Designing a minibinder against an MxaD family protein

The site on this MxaD family protein from Actinomycetes poses a problem of mixed chemistry. A helix displays a tryptophan and leucines alongside glutamates, while nearby strands and loops combine nonpolar side chains with an aspartate and a serine. A binder has to cover the greasy surface while accommodating polar groups that would otherwise interact with water.

Target sequence: MTVDIPVDASAAFVWDVVRDIYAPHKRLIPGAAVAVDQAPDARIVTFADGMKATERIVELDDDARRLVYQATEGAPLTHHLGTQVVREDDTGVYLVWTTEFAPASLQDWATSLMNELAELMKKTIDAAYASQL

Starting 90-residue minibinder: MKRKEFILKAKLVYDEELNESFLQVELLDEDGKPVAQLVGIVDSDGKVVFWTAMSLIPGLSKEEIVDYAADFYEENNLDEFEIKVDLGVR

Predicted complex (target, then binder):
């Protein structure tokens, strides 16, 4: 499942936010996530309801502006693989968020919360970029 | 603790590859925004065992949400339903 998030920020700024892998609770989804703890090659994200998810960092590629992470335990959705990619084209800058989970029959169930989180990501990034200027 | 009204939406989905039935539950706030999601497996007796839940807001009792969803489903055996629920928010 992929959500294309149009952002009112430079591609470099959006990538600086995404690559800051221990700060998504501040820079990407504040409120929905409340804390992040560092672990070897992973992050432990604490959500608003107190649930914790461990996400192993599979790839952080500055040239491709691509982050790949894998949920290993604790998430209510077992995300096999998550990908965040910054894309820039002649229409704008996008945070492209892809999640893979099984089975496909659960995809509609996941979509509503992912769309709410995507809305939060946009608002957070846009506001932070505007405050820099 | 405050009591707040939410909309609980549920849908039964059969997965042919897994041969499992899932009760998919979504909780909406008063503005219609999703604030929680839960999934349960329905056994051959029509009983629901919830095994995953996530909420975007603090203070919701997952047990209370599960009780509303499971009780309504098991009592009515509907493949899709929407009910108003009154939940505690800590």
């Amino acid at each position: 499942m992929t959500v294309d998030i149009p952002v009112d920020a430079s591609a470099a700024f959006v990538w600086d936010v995404v690559r800051d892998i221990y700060a998504p609770h501040k820079r990407l989804i504040p409120g929905a996530a409340v804390a992040v703890d560092q672990a070897p090659d992973a992050r432990i994200v604490t959500f608003a309801d107190g649930m914790k998810a461990t996400e192993r960092i599979v790839e952080l590629d500055d040239d491709a502006r691509r982050l790949v992470y894998q949920a290993t335990e604790g998430a209510p959705l077992t995300h096999h693989l998550g990908t965040q990619v910054v894309r820039e084209d002649d229409t704008g800058v996008y945070l492209v968020w892809t999640t893979e989970f099984a089975p496909a029959s659960l995809q509609d169930w996941a979509t509503s919360l992912m769309n709410e989180l995507a809305e939060l990501m946009k608002k957070t990034i846009d506001a932070a970029y505007a405050s820099q200027l | 603790m405050k009591r707040k009204e939410f909309i609980l939406k549920a849908k039964l989905v059969y997965d042919e590859e897994l041969n499992e039935s899932f009760l998919q539950v979504e909780l909406l706030d008063e503005d219609g925004k999703p604030v929680a999601q839960l999934v349960g497996i329905v056994d051959s007796d029509g009983k629901v065992v919830f095994w995953t839940a996530m909420s975007l807001i603090p203070g919701l009792s997952k047990e209370e949400i599960v009780d509303y969803a499971a009780d309504f489903y098991e009592e009515n055996n509907l493949d899709e339903f929407e009910i108003k629920v009154d939940l505690g928010v800590r």

All structures and binding effects described here are computed, and none has been measured. Each variant changes one binder residue in the current lead, meaning the best design so far.

Variant 1. L56K replaces a binder loop leucine that rests against L113 and L117 on the target helix. The mutation is expected to reduce affinity, and the starting design stays. The lysine cannot be placed reliably, but a charged tip is probably a poor substitute for leucine beside these nonpolar residues.

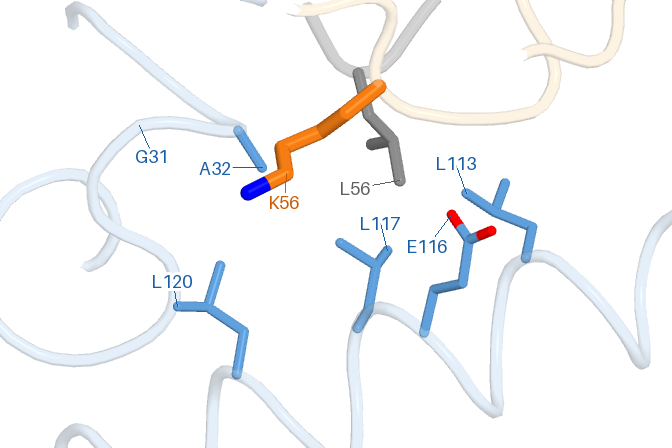
L56K, with the old side chain in gray, the new one in orange, and target residues including L113, E116 and L117 in blue. In every panel, a dashed line is a polar contact in that particular model; some don't hold up in repeat predictions, and the text doesn't count them.

Variant 2. P58K changes a proline in the same loop, where it touches target A48. This variant comes out behind in the prediction and is dropped. Its geometry is uncertain, though losing the proline ring may loosen the loop or give up the fit against A48.

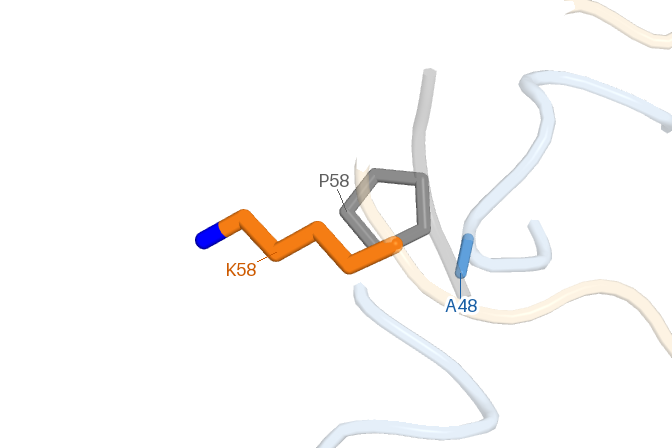
P58K beside target A48.

Variant 3. M54L alters the binder's fifth strand, where methionine contacts target F47 and L113. The result is a predicted loss, so methionine stays. There is no dependable structure to inspect, but the shorter, branched leucine may not reach as far into this hydrophobic patch.

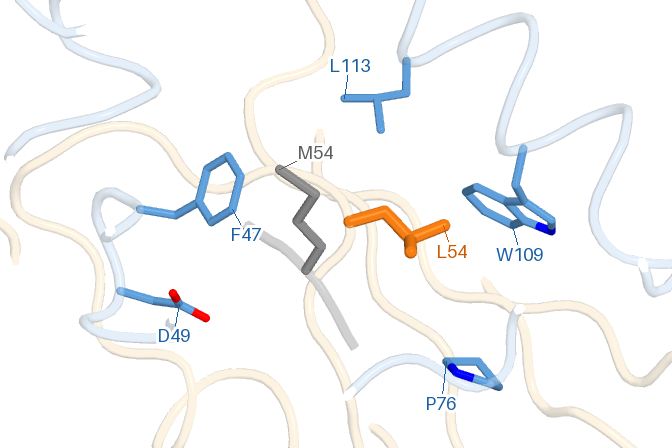
M54L with target F47, P76, W109 and L113.

Variant 4. Q24E changes a third-strand glutamine that lies against target L106 and W109 and hydrogen-bonds to the backbone of S105. The predicted loss is large, and the mutation is discarded. Where the glutamate sits is unresolved. It nearly matches glutamine in shape, so the likely cost is burying a negative charge against nonpolar side chains.

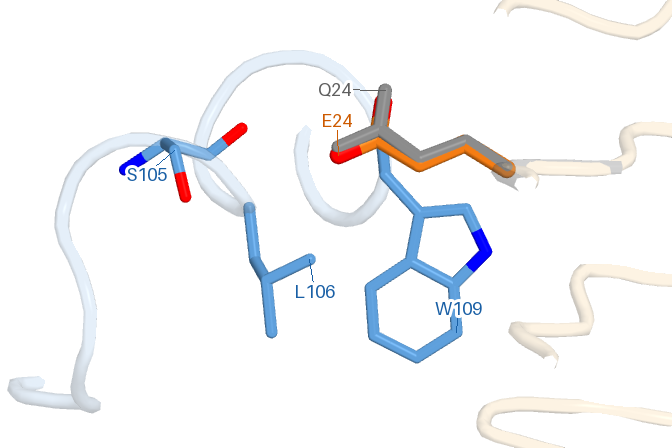
Q24E laid onto the earlier design's pose, with target S105, L106 and W109.

Variant 5. Q37F replaces a fourth-strand glutamine that contacts target W109 and L113 and hydrogen-bonds to the W109 backbone. It is expected to enhance affinity greatly and becomes the current lead. The phenylalanine lies along the target helix against W109, S112, L113 and E116. Broader coverage by a nonpolar ring appears to outweigh the loss of both the glutamine's hydrogen bond and a backbone hydrogen bond between binder S55 and target D49.

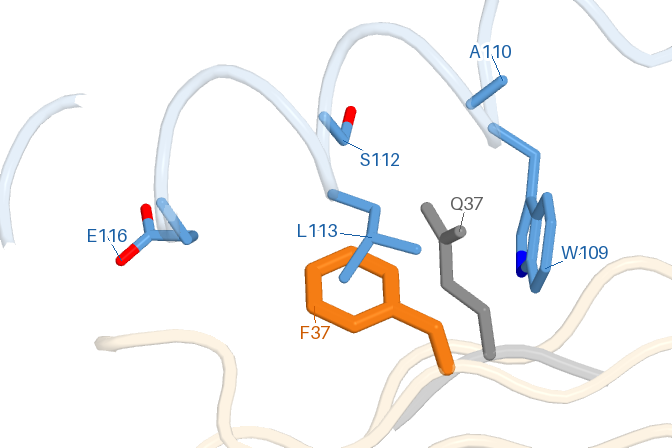
Q37F with target W109, S112, L113 and E116.

Variant 6. L56P changes the loop leucine, which in the current lead meets target L113, E116 and L117. The prediction puts it far behind, so leucine remains. No trustworthy placement emerges. Proline is nonpolar but short, and it restricts the backbone, so it may sacrifice reach or distort the loop.

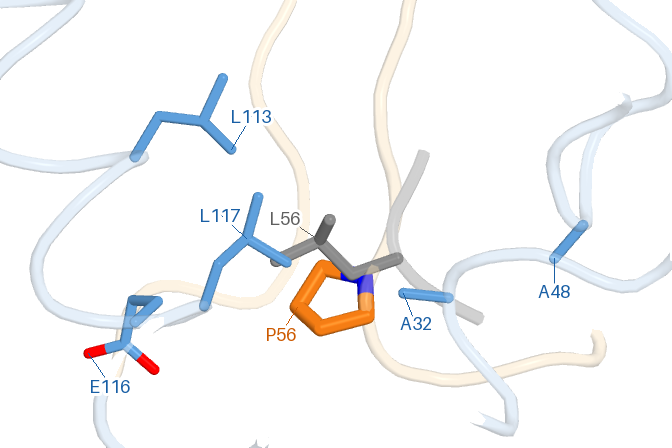
L56P with target L113, E116 and L117.

Variant 7. Q24P removes the glutamine that still touches target L106 and W109 and bonds to the S105 backbone. This brings a predicted gain and is carried forward with Q37F. Proline gives up the hydrogen bond but keeps contact with L106 and W109. Taken with the glutamate result, this suggests that a compact nonpolar residue suits the spot better than a polar or charged one.

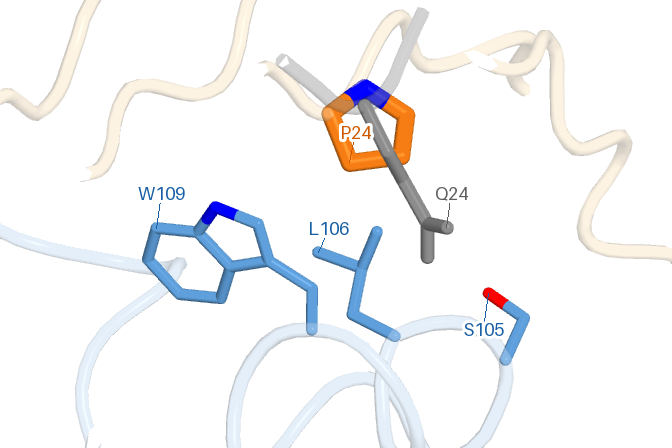
Q24P with target S105, L106 and W109.

Variant 8. A53E replaces a fifth-strand alanine that only grazes target D49 and M51. Affinity is expected to fall sharply, and the current lead stands. The new carboxylate sits close to that of D49, making repulsion a likely contributor, and the extra bulk may also be unwelcome.

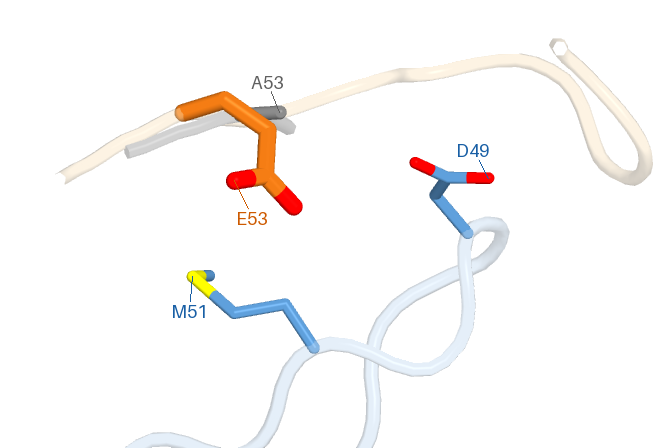
A53E with target D49 and M51.

Variant 9. D15Y changes a second-strand aspartate that sits against target S105 and hydrogen-bonds to it. A large predicted loss rules it out. Tyrosine meets target A102 and P103 instead, while binder L18 loses contact with P103 and binder V39 with target L106. The ring seems both to remove a useful polar bond and to disturb the surrounding fit.

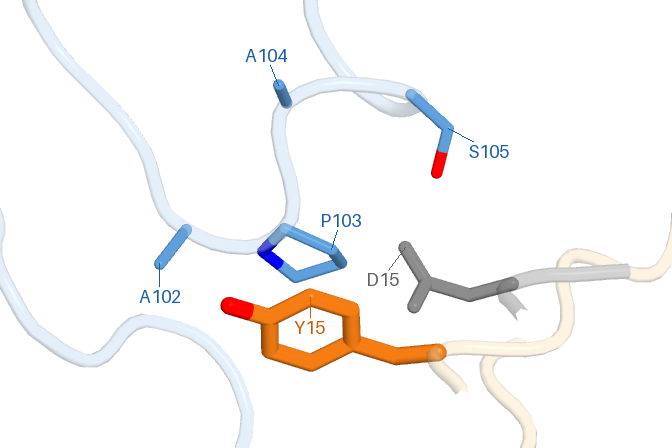
D15Y with target A102, P103 and S105.

Variant 10. S55L replaces a fifth-strand serine that now makes only glancing contact with target A32, A48 and D49. It comes out ahead in the prediction and joins Q24P/Q37F in the current lead. Leucine settles against D49, and binder K62 regains the contact and salt bridge with D49 that it has in the starting design. The benefit may therefore come partly from packing and partly from the restored charge pair.

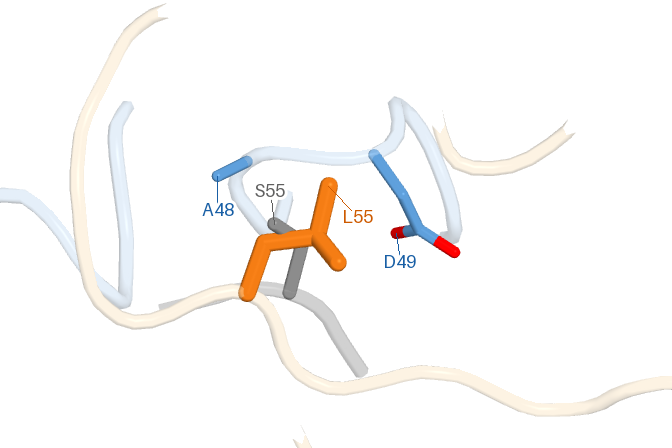
S55L with target A48 and D49.

Variant 11. V39M lengthens a fourth-strand side chain that touches target L106 and W109. Predicted affinity is essentially unchanged, so valine is retained. Methionine keeps those neighbours and reaches target L77, while binder V13 and F50 pick up target L106 and M51, respectively. The contacts do not explain why this added coverage brings no gain.

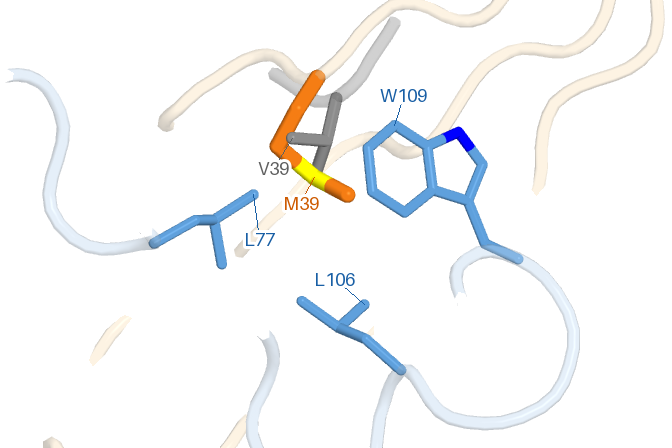
V39M with target L77, L106 and W109.

Variant 12. D15F puts phenylalanine in place of the aspartate that hydrogen-bonds to target S105. It is expected to reduce affinity greatly and is set aside. The ring's position is uncertain, but the similar result with tyrosine suggests that this spot needs a small polar partner for the serine.

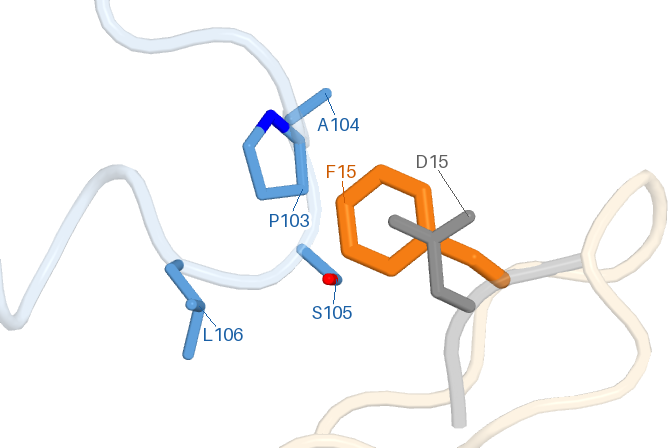
D15F laid onto the earlier design's pose, with target P103, A104, S105 and L106.

Variant 13. A53Y changes the alanine that now just brushes target D49. The variant falls far behind in the prediction, and alanine stays. Tyrosine makes only marginal contact with target D49 and M51, and binder K62 loses its contact and salt bridge with D49. Since both glutamate and a neutral ring fare badly here, limited room is a plausible shared cause.

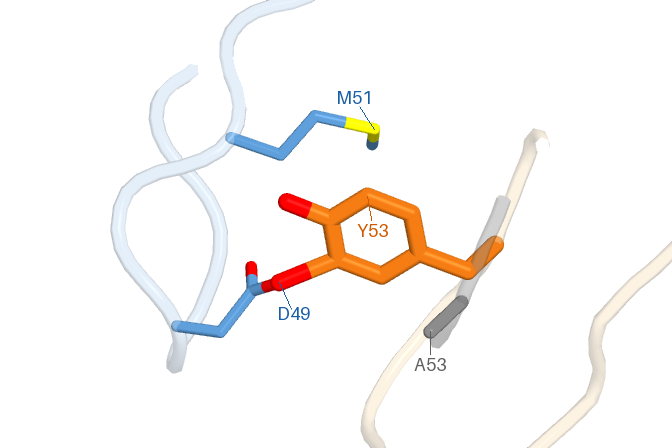
A53Y with target D49 and M51.

Variant 14. M54F replaces the methionine now lying against target A32, F47 and L113. The mutation is expected to enhance affinity and is added to Q24P/Q37F/S55L. Phenylalanine gives up A32, keeps F47 and L113, and reaches target M51, P76 and W109. Its broad ring probably spans the hydrophobic surface between the target's strands and helix more fully than methionine or leucine can.

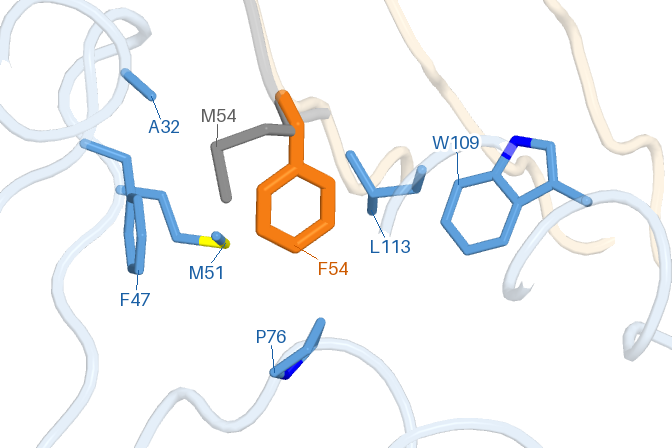
M54F with target F47, M51, P76, W109 and L113.

Variant 15. L56N swaps the loop leucine, now resting against target E116, for a polar residue of similar size. The predicted loss is large, leaving the current lead in place. Asparagine scarcely reaches E116. Binder F54 also loses target M51 and W109, and binder L55 loses target D49, suggesting that leucine helps seat the neighbouring strand.

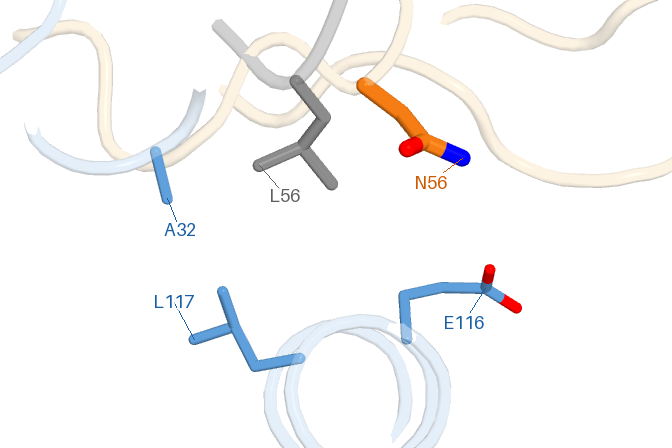
L56N with target A32, E116 and L117.

Variant 16. K62Q neutralizes a lysine in the binder's first helix that lies against target D49 and forms a salt bridge with it. The variant comes out far behind in the prediction and is not kept. Glutamine only skims D49, while binder A53 and L55 lose contact with target D49 and A48, respectively. The charge pair probably holds this edge of the interface together.

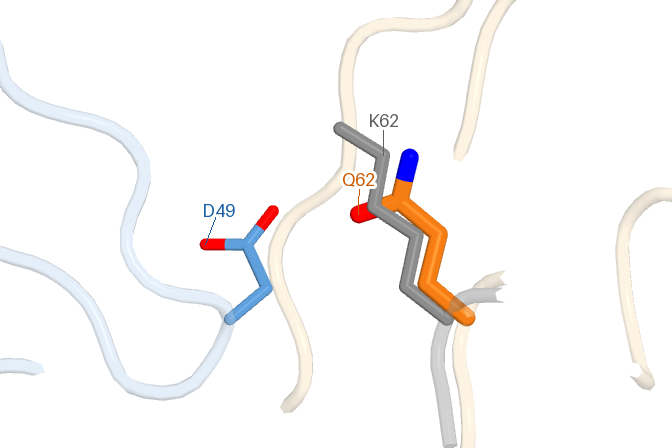
K62Q beside target D49.

The best design overall is Q24P/Q37F/M54F/S55L. It is expected to bind far more strongly than the starting design, and its interface is modelled with confidence.

Final sequence: MKRKEFILKAKLVYDEELNESFLPVELLDEDGKPVAFLVGIVDSDGKVVFWTAFLLIPGLSKEEIVDYAADFYEENNLDEFEIKVDLGVR

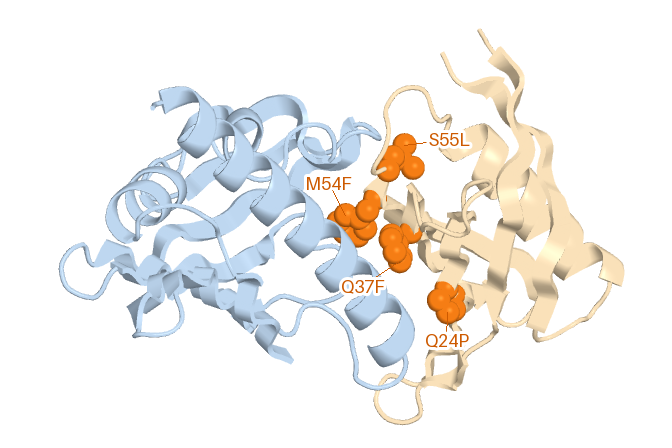
The final complex, with the target in pale blue, the binder in pale orange, and the side chains changed by Q24P/Q37F/M54F/S55L as orange spheres.

Against this target, the predictions favor a nonpolar centre with specific polar partners around it. Binder F37 covers the target helix around W109 and L113, and binder F54 links those same residues to target F47, M51 and P76. A compact proline at binder position 24 suits target L106 and W109. Leucines are favored at binder positions 55, beside target A48 and D49, and 56, against the target helix. Around this centre, the predictions favor keeping binder D15 to hydrogen-bond with target S105, and binder K62 to pair with target D49.

They disfavor a negative charge at binder position 24, aromatic rings at 15, large or acidic replacements for A53, and leucine at 54. They also argue against polar residues or proline at 56, lysine in place of P58, and removing the positive charge at 62.